# Fitting a nanobody to a helical patch on a DUF4258 protein

The site on this bacterial DUF4258 domain-containing protein posed a problem of mixed chemistry. Its largely helical surface placed methionine, alanine, leucine and isoleucine side chains among several carboxylates. A binder had to cover the nonpolar groups while leaving the charged ones access to water or to a hydrogen-bonding partner.

Target sequence: MKIIRDCFGRSIRLTDERMAHILQHPEMIDMEAEIDRVLQSPSEVRLSRSDQSVQLFYEYYAKTRVGGKWLSVVVKYANDDGFVVTAYLTDRLKPGECIWPKK

Starting nanobody (VHH): QVQLQESGGGLVQAGGSLRLSCAASGSISSTTVAGWYRQAPGKQREFVAISIGTNLNYAGSVKGRFTISRDNAKNTVYLQMNSLEPEDTAVYYCNVYKSGRQYWGQGTQVTVSA

The predicted pose of the binder on its target:
């Protein structure tokens, strides 16, 4: 398990089990370091519409195994800490309130 | 740091069996996440099998034919491969996840002839 500080200064847990689940997807095998980077310095963070405890961290990467894609890192917060639920590559950001960058 | 060394690859006829071993230089506990990936010529490395705690998971193409196991006393992870097919020909890599990092072995060649 490792702990990453997110762009808000919150502690995010990433377990070995969760990382292993993410990296079973072929396109994610080379994205381990990028997960850390997106949490620390995302282009955008959005609230999930379906679960208010969930936030999605986004950063664009021009060169992935599947071309230029957004990396989405899904974090669930409880109390004063959070944990990574999953991560994936996508063409589109999910609709939701943008909370980063701050105004 | 964890160093990993695969062994047990080789040439086998279709329908045959092999058992791969992955020896770890550090202690492996029952909570260690370990797995096997493979890379065929001209293809990207793909998932084969993983042990996450007591839970086991397999790629659909190998489910029912391959079995991942471990021996914590020997710091070794195994892949039993049965009913081998020519499409299973690849370099097989073990990996271990520890403290938020992946560690990879150098790979062992498995060649399945028709």
């Amino acid at each position: 398990m490792k702990i990453i500080r997110d762009c808000f200064g919150r502690s995010i847990r990433l377990t070995d089990e969760r990382m292993a689940h993410i990296l079973q997807h072929p396109e994610m095998i080379d994205m381990e370091a990028e997960i850390d980077r997106v949490l620390q310095s995302p282009s955008e963070v959005r609230l999930s519409r379906s679960d208010q405890s969930v936030q999605l961290f986004y950063e664009y990467y021009a060169k992935t195994r599947v071309g230029g894609k957004w990396l989405s890192v899904v974090v669930k917060y409880a109390n004063d800490d959070g944990f990574v639920v999953t991560a994936y590559l996508t063409d589109r950001l999910k609709p939701g309130e943008c909370i980063w960058p701050k105004k | 740091q964890v160093q990993l060394q695969e062994s047990g690859g080789g040439l086998v006829q279709a329908g045959g069996s092999l058992r791969l071993s992955c020896a770890a230089s550090g202690s492996i506990s029952s909570t260690t996440v370990a797995g096997w990936y493979r890379q065929a010529p001209g293809k990207q490395r793909e998932f084969v099998a993983i042990s996450i705690g007591t839970n086991l998971n397999y790629a659909g193409s190998v489910k029912g034919r391959f079995t991942i196991s471990r021996d914590n006393a020997k710091n070794t992870v195994y892949l039993q491969m049965n009913s081998l097919e020519p499409e299973d020909t690849a370099v097989y890599y073990c990996n271990v996840y520890k403290s938020g990092r992946q560690y990879w072995g150098q790979g062992t060649q498995v060649t399945v002839s028709a």

All structures and effects on binding came from a structure prediction model, so they were plausible estimates rather than measurements. Residues were numbered sequentially along each chain, without an antibody numbering scheme.

In the starting complex, the nanobody's CDR3 laid Y97 across target D16, M19, A20 and L23. In the same loop, the G100 backbone hydrogen-bonded to target K2 and D16, and Q102 reached target L23 and E32. V33 in CDR1 rested against target D16. In CDR2, I50 met target A20, I52 met target E17 and H21, and N57 hydrogen-bonded to target Q24.

The framework also took part. Y37 hydrogen-bonded to the backbone of target L23 and touched target I29, F47 lay against target Q24, and Q44 and R45 engaged target R65. This design served as the first lead, and a script chose the substitutions.

## 1. I50V/Q102A

The double mutant I50V/Q102A was predicted to bind much better than the starting design and became the current lead. In CDR2, I50 had packed against target A20, whereas the shorter valine only grazed target A20 and Q24. In CDR3, Q102 had leaned on target L23 and hydrogen-bonded to target E32. Alanine gave up the leucine contact but bonded to E32 through its backbone, and framework Y37 now packed against L23.

Trimming the side chains may have let the two surfaces settle together more comfortably. The substitutions arrived together, however, so neither could be credited alone. Both were carried forward.

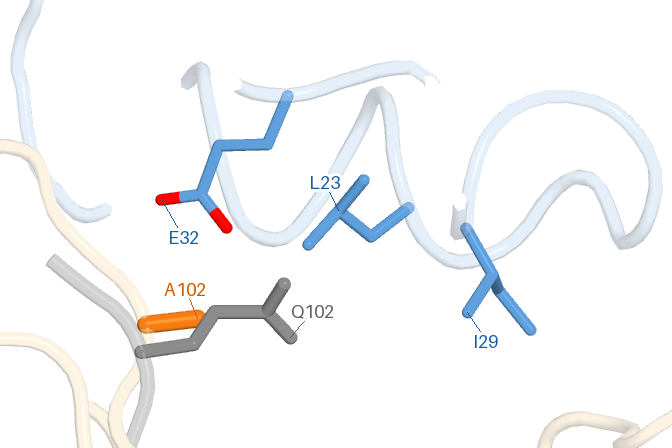
Q102A beside target L23, I29 and E32, with the old side chain in gray, the new one in orange and target residues in blue. The close-ups each come from a single predicted structure, whose polar contacts are dashed; the description keeps to bonds found in a majority of the models.

## 2. V33S

V33S in CDR1 was expected to hurt binding badly, and the current lead kept its valine. That valine had packed against target D16, and with serine the model could not place the nanobody reliably. Serine offers a hydroxyl to a nearby carboxylate but has much less nonpolar surface, so the loss of packing was a plausible cause.

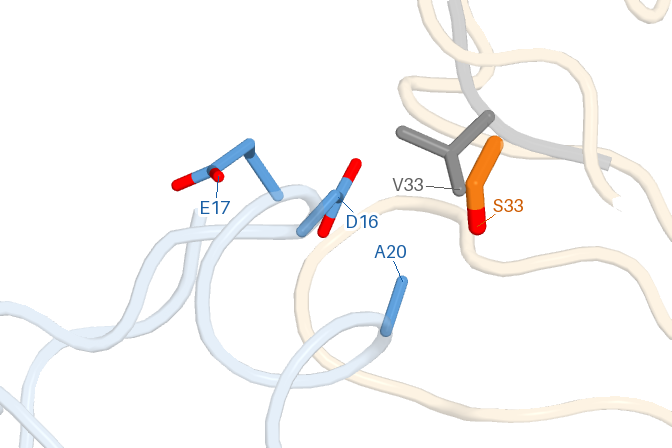
V33S laid onto the earlier design's pose, with target D16, E17 and A20.

## 3. G53N

The CDR2 substitution G53N was predicted to be harmless but no improvement, and it was not kept. Neither glycine nor asparagine made a persistent contact with the target, so the added amide apparently had no partner across the interface.

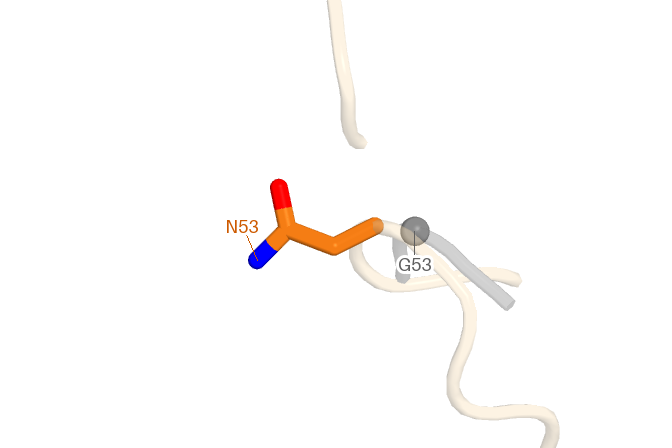
G53N, with no target residue close enough to be drawn.

## 4. Y97W

With Y97W in CDR3, the nanobody was predicted to bind worse than the current lead. Tryptophan kept the tyrosine's contacts with target D16, M19 and L23, but exchanged target A20 for E32. CDR1 gained contacts, as T32 hydrogen-bonded to target E17 and V33 packed against target E17 and A20.

Meanwhile, two interactions acquired in the first mutant disappeared: Y37 against target L23, and the A102 backbone bond to target E32. The larger ring may have altered the seating in a way that the CDR1 gains did not repay. Tyrosine stayed.

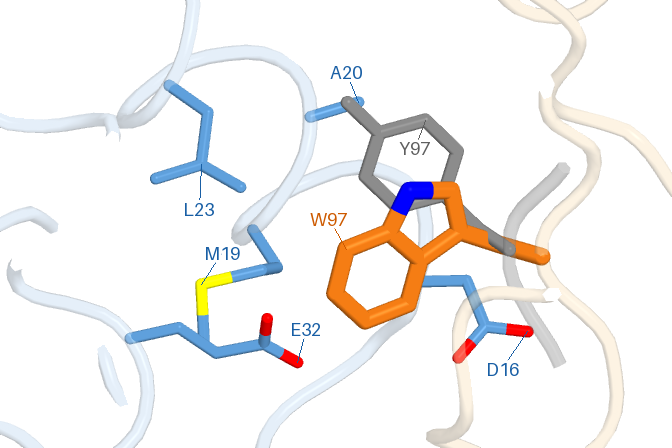
Y97W among target D16, M19, A20, L23 and E32.

## 5. V33N/Y97D

By the model, V33N/Y97D was far less likely to bind, and it was discarded. In the current lead, both positions packed against target D16, with Y97 also covering target M19, A20 and L23. The mutant gave no dependable pose from which to read new contacts. Two packing side chains had become small polar ones, and the aspartate would probably have brought negative charge near target D16 and E32. Either substitution, or both, could have been responsible.

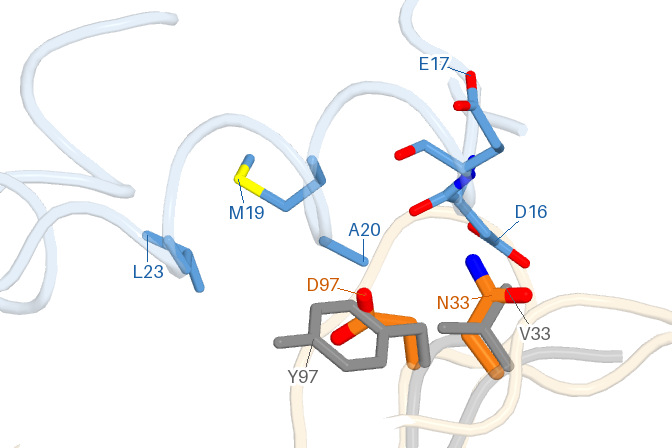
V33N/Y97D laid onto the earlier design's pose, with target D16, E17, M19, A20 and L23.

## 6. Y97R

Y97R left predicted binding about where it was, and the current lead stood. Arginine still packed against target D16 and M19, gave up target A20 and L23, and formed a salt bridge with target E32. Nanobody V33, V50 and I52 picked up packing against target A20, Q24 and H21, respectively. On the other side of the balance, Y37 lost both its interactions with target L23, and A102 lost its backbone bond to E32.

This looked like an even trade. Arginine's long aliphatic stem could do some of the ring's work, while its charged tip suited the acidic surroundings.

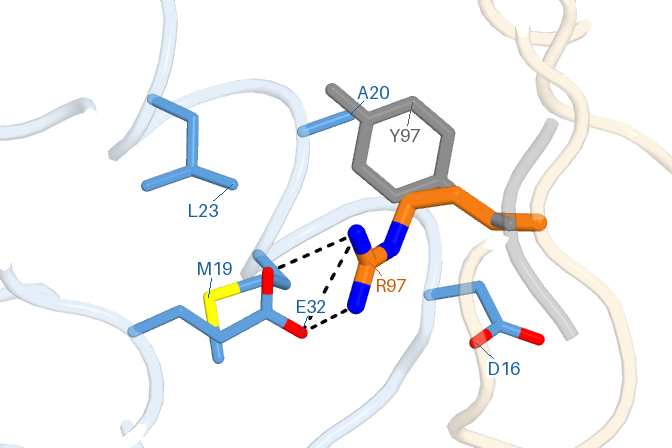
Y97R among target D16, M19, A20, L23 and E32.

## 7. V50A

V50A in CDR2 was predicted to weaken binding sharply and was dropped. Valine had made only glancing contact with target A20 and Q24, and alanine retained just the one with Q24. So small a change hardly explained the size of the penalty. Possibly valine filled space beside the target helix, or supported neighboring nanobody side chains, in a way that a lone methyl group could not.

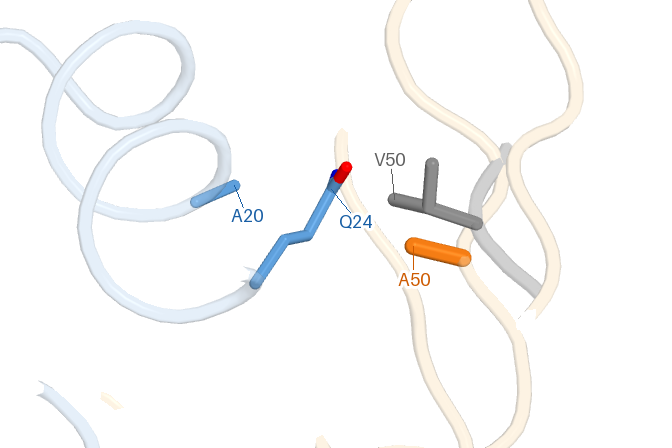
V50A opposite target A20 and Q24.

## 8. R101T

The CDR3 substitution R101T was predicted to be harmful, so arginine remained. Both residues merely brushed target K2, D16 and E32, and the contacts offered no explanation. One possibility was that a positive charge near the two carboxylates helped without forming a persistent salt bridge.

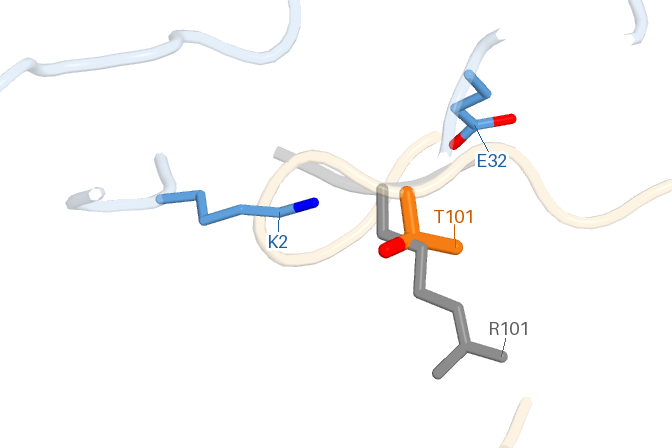
R101T near target K2 and E32.

## 9. K98H

K98H in CDR3 was expected to help, and it joined I50V/Q102A in the current lead. Histidine, like lysine, made only marginal contact with target D16. The one gain lay in CDR2, where I52 packed against target H21. The benefit was therefore probably indirect, perhaps because the shorter, less flexible and mostly neutral histidine changed how CDR3 sat.

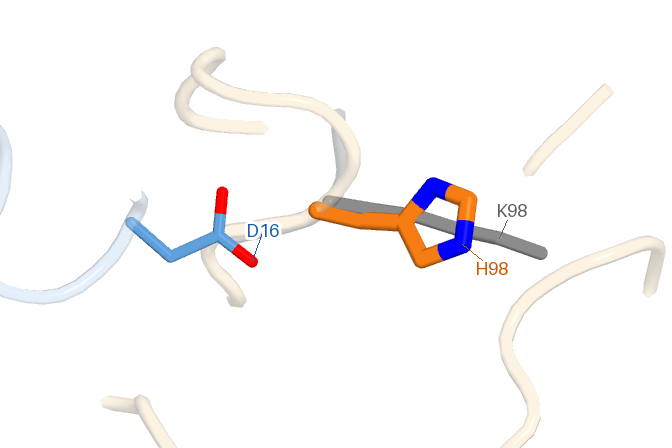
K98H beside target D16.

## 10. T31V

T31V in CDR1 was predicted to be neutral and was not adopted. It replaced a hydroxyl with a methyl group on a side chain of nearly the same shape. Neither residue engaged the target consistently, so the extra nonpolar surface presumably had nothing to cover.

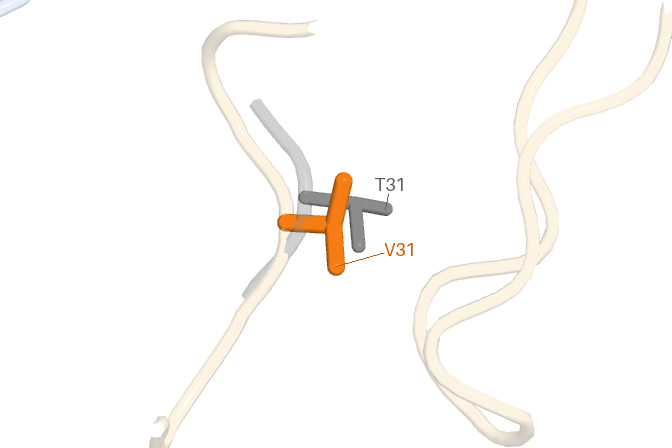
T31V, with no target residue near enough to appear.

## 11. G100A

The model predicted that G100A in CDR3 would strengthen binding, and this mutant became the current lead. Glycine had made backbone hydrogen bonds to target K2 and D16. Alanine kept the bond to D16, lost the one to K2, and packed against target K2 and L14, both strand residues. Elsewhere, the backbone bond from framework R45 to target R65 was lost.

The new methyl group seemed to have found a nonpolar resting place beside the leucine and the lysine, whose stem is hydrocarbon. Alanine also restricts the backbone more than glycine does, which may have steadied the loop.

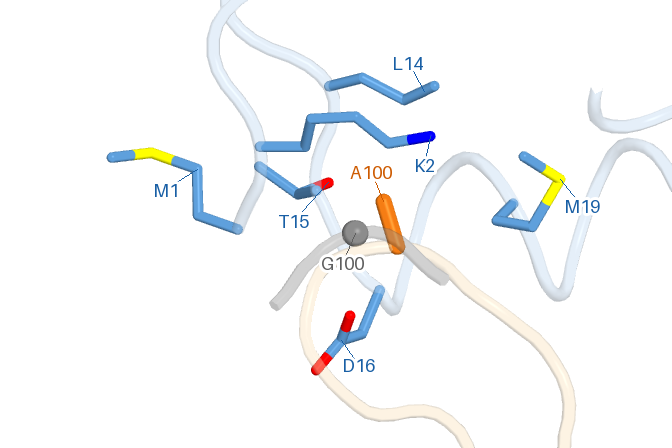
G100A with target M1, K2, L14, T15, D16 and M19.

## 12. G53N/H98K

G53N/H98K was predicted to bind far worse than the current lead and was rejected. Position 53 remained out of steady contact, while the restored lysine lost the light touch that H98 had on target D16. The nanobody shifted on the target, and N57 lost its hydrogen bond to target Q24. The earlier single substitutions cast more suspicion on H98K, although this pair could not separate the two effects.

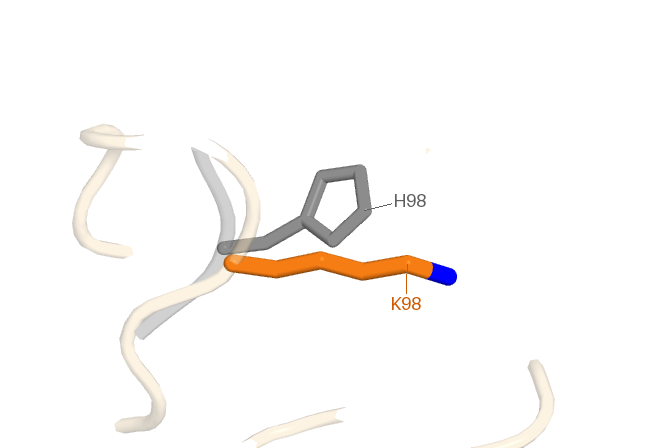
H98K with the old binder laid onto the new pose and no target residue close enough to be drawn.

## 13. H98K/S99W

Together, the adjacent CDR3 substitutions H98K/S99W were predicted to be harmless, with no gain to displace the current lead. Lysine grazed target D16 as histidine had, and tryptophan preserved the backbone hydrogen bond from position 99 to that same aspartate. A main-chain bond can survive a large change of side chain, but the level result did not show that each substitution was harmless alone.

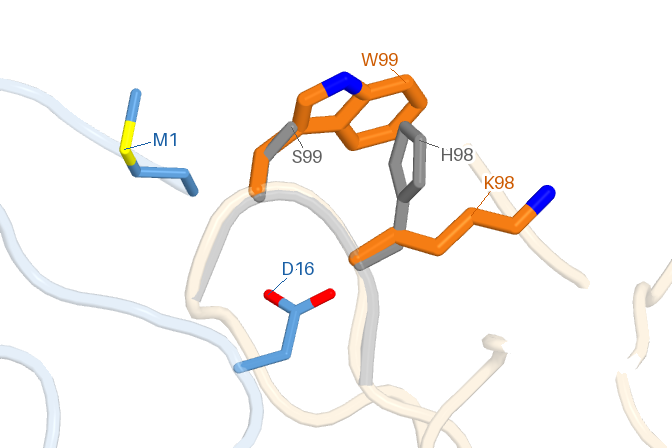
H98K/S99W near target M1 and D16.

## 14. G53N

G53N, now made alone on the lead containing H98 and A100, was expected neither to help nor to hurt, and it was left out. Once more, neither residue at this position held a contact with the target. This strengthened the inference that the penalty in mutant 12 had involved H98K.

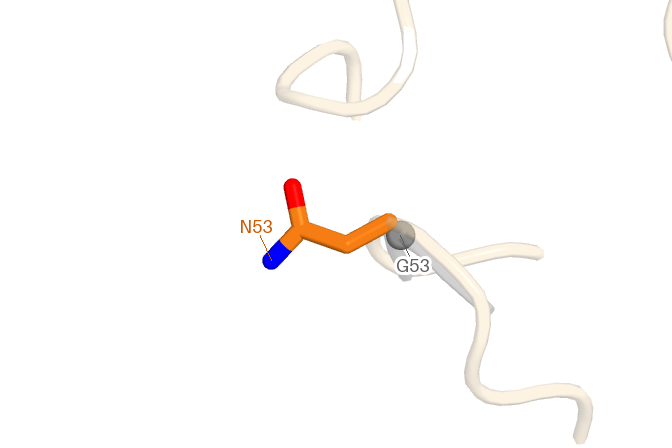
G53N, with no target residue within drawing distance.

## 15. S99W

On its own, S99W was predicted to be very harmful, and serine stayed. The S99 backbone had bonded to target D16, but the mutant had no trustworthy docked arrangement. Tryptophan had been tolerated beside K98 in mutant 13, so bulk alone was not a sufficient explanation. More likely, the loop's ability to accommodate the indole depended on whether its neighbor was lysine or histidine.

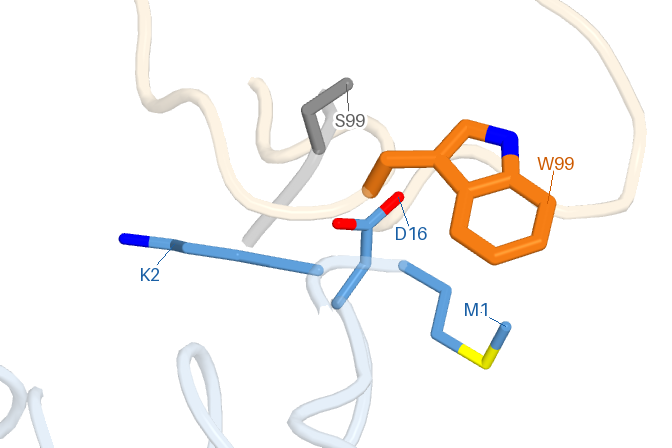
S99W laid onto the earlier design's pose, with target M1, K2 and D16.

## 16. H98K

The single reversion H98K made the nanobody much less likely to bind, by the model, and the current lead kept histidine. Both side chains only skimmed target D16, so the contacts did not account for the difference. The result agreed with mutant 9 and was enough to explain mutant 12. It also showed that the predicted effects in this loop did not add: H98K and S99W were each very costly alone, yet about neutral together.

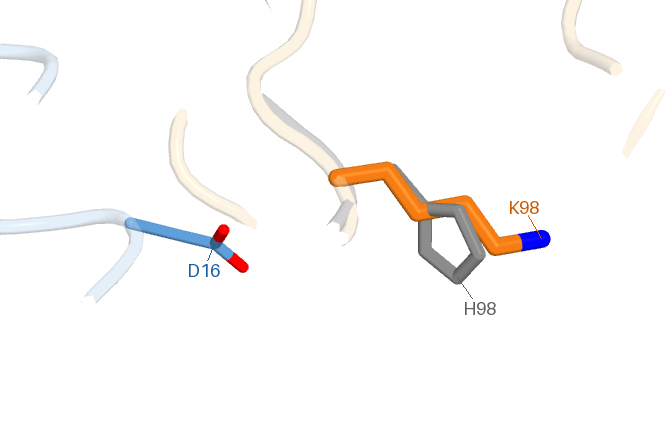
H98K beside target D16.

## 17. R101Y

R101Y was expected to weaken binding greatly and was not retained. Arginine had been in only slight contact with target D16 and E32, yet with tyrosine the model failed to settle on a convincing complex. Both a small polar residue and a large aromatic one had now fared worse here. Their shared loss of positive charge suggested an electrostatic role for arginine, although an effect on loop shape was also possible.

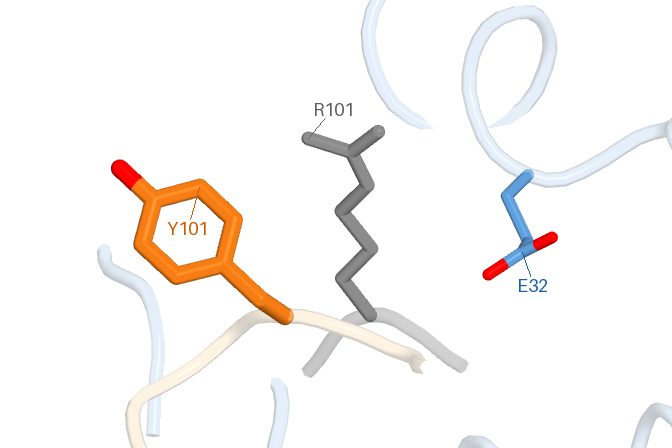
R101Y laid onto the earlier design's pose, with target E32.

## 18. V50L

The V50L mutant was predicted to bind about as well as the current lead, which remained unchanged. Leucine packed against target A20, which valine had only grazed, but N57 lost its hydrogen bond to target Q24. The gain and the loss may have offset each other. Set beside V50A, this suggested that position 50 needed some minimum of aliphatic bulk, with little to be gained beyond valine.

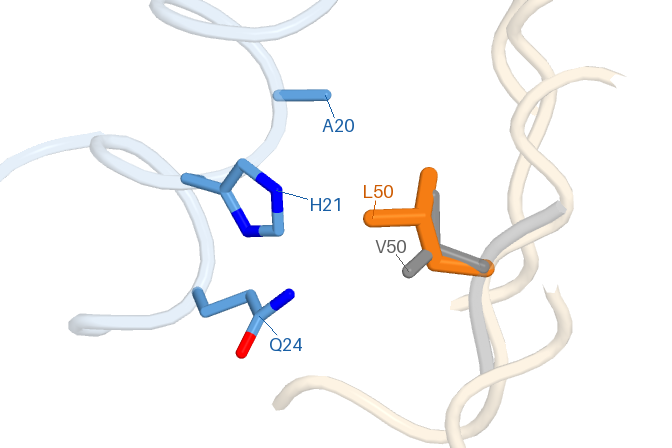
V50L opposite target A20, H21 and Q24.

## 19. S99D

S99D made no appreciable difference to predicted binding and was not carried forward. Aspartate kept the backbone hydrogen bond that serine had made to target D16. Two nearby carboxylates might have repelled each other, but the interaction ran through the main chain, and the new side chain could presumably stay solvated.

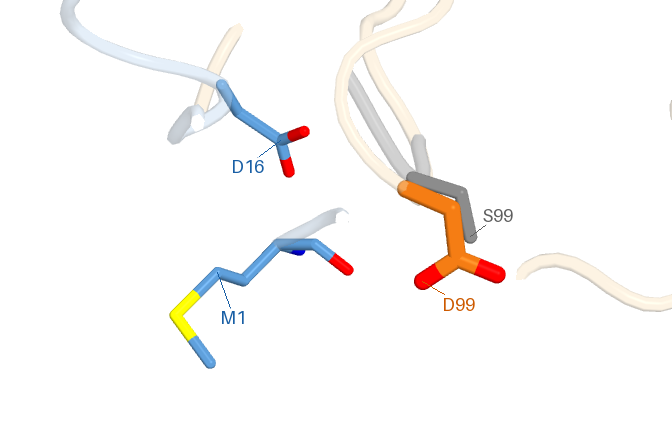
S99D near target M1 and D16.

## The final design

The best design overall was mutant 11, which carried I50V/K98H/G100A/Q102A relative to the start. It was predicted to bind far better than the starting nanobody, and the model was confident of its interface.

Final sequence: QVQLQESGGGLVQAGGSLRLSCAASGSISSTTVAGWYRQAPGKQREFVAVSIGTNLNYAGSVKGRFTISRDNAKNTVYLQMNSLEPEDTAVYYCNVYHSARAYWGQGTQVTVSA

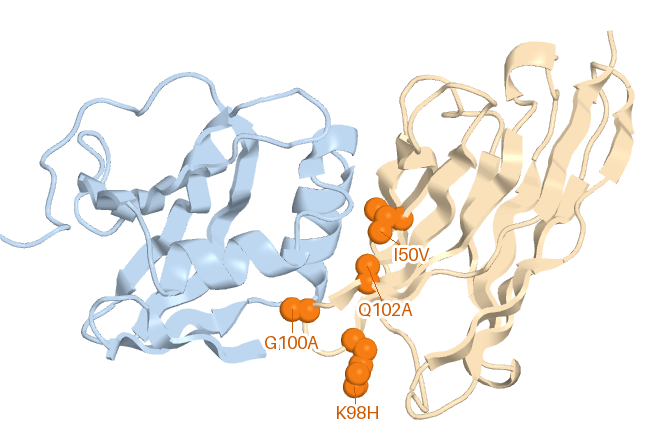
The whole final complex, with the target in pale blue, the binder in pale orange and the side chains that differ from the start as orange spheres.

## What the target wanted from a binder

The predictions favored a CDR3 that covered the target's nonpolar patch with a side chain and met its carboxylates with backbone. Y97 spanned target D16, M19, A20 and L23, the backbones of S99 and A100 bonded to target D16, and that of A102 bonded to target E32. Around this center, V33 packed against target D16, I52 against target E17, and F47 and N57 engaged target Q24. Framework Y37 held target L23 and I29, while Q44 and R45 lay against target P26 and I29, respectively. Of these surrounding positions, only 33 was varied.

At position 97 the model favored tyrosine, or arginine as an even alternative, over tryptophan. It preferred valine to serine at 33, valine or leucine to alanine at 50, and alanine to glycine at 100. Alanine at 102 was favored in combination with V50. Histidine at 98 and arginine at 101 both mattered despite scant contact, whereas T31V, G53N and S99D each changed little.

The predictions argued against putting small polar residues at 33 and 97 together, shrinking position 50 below valine, or replacing R101 with threonine or tyrosine. They also disfavored K98 or W99 introduced singly into the final design, so those two neighbors were best judged as a pair.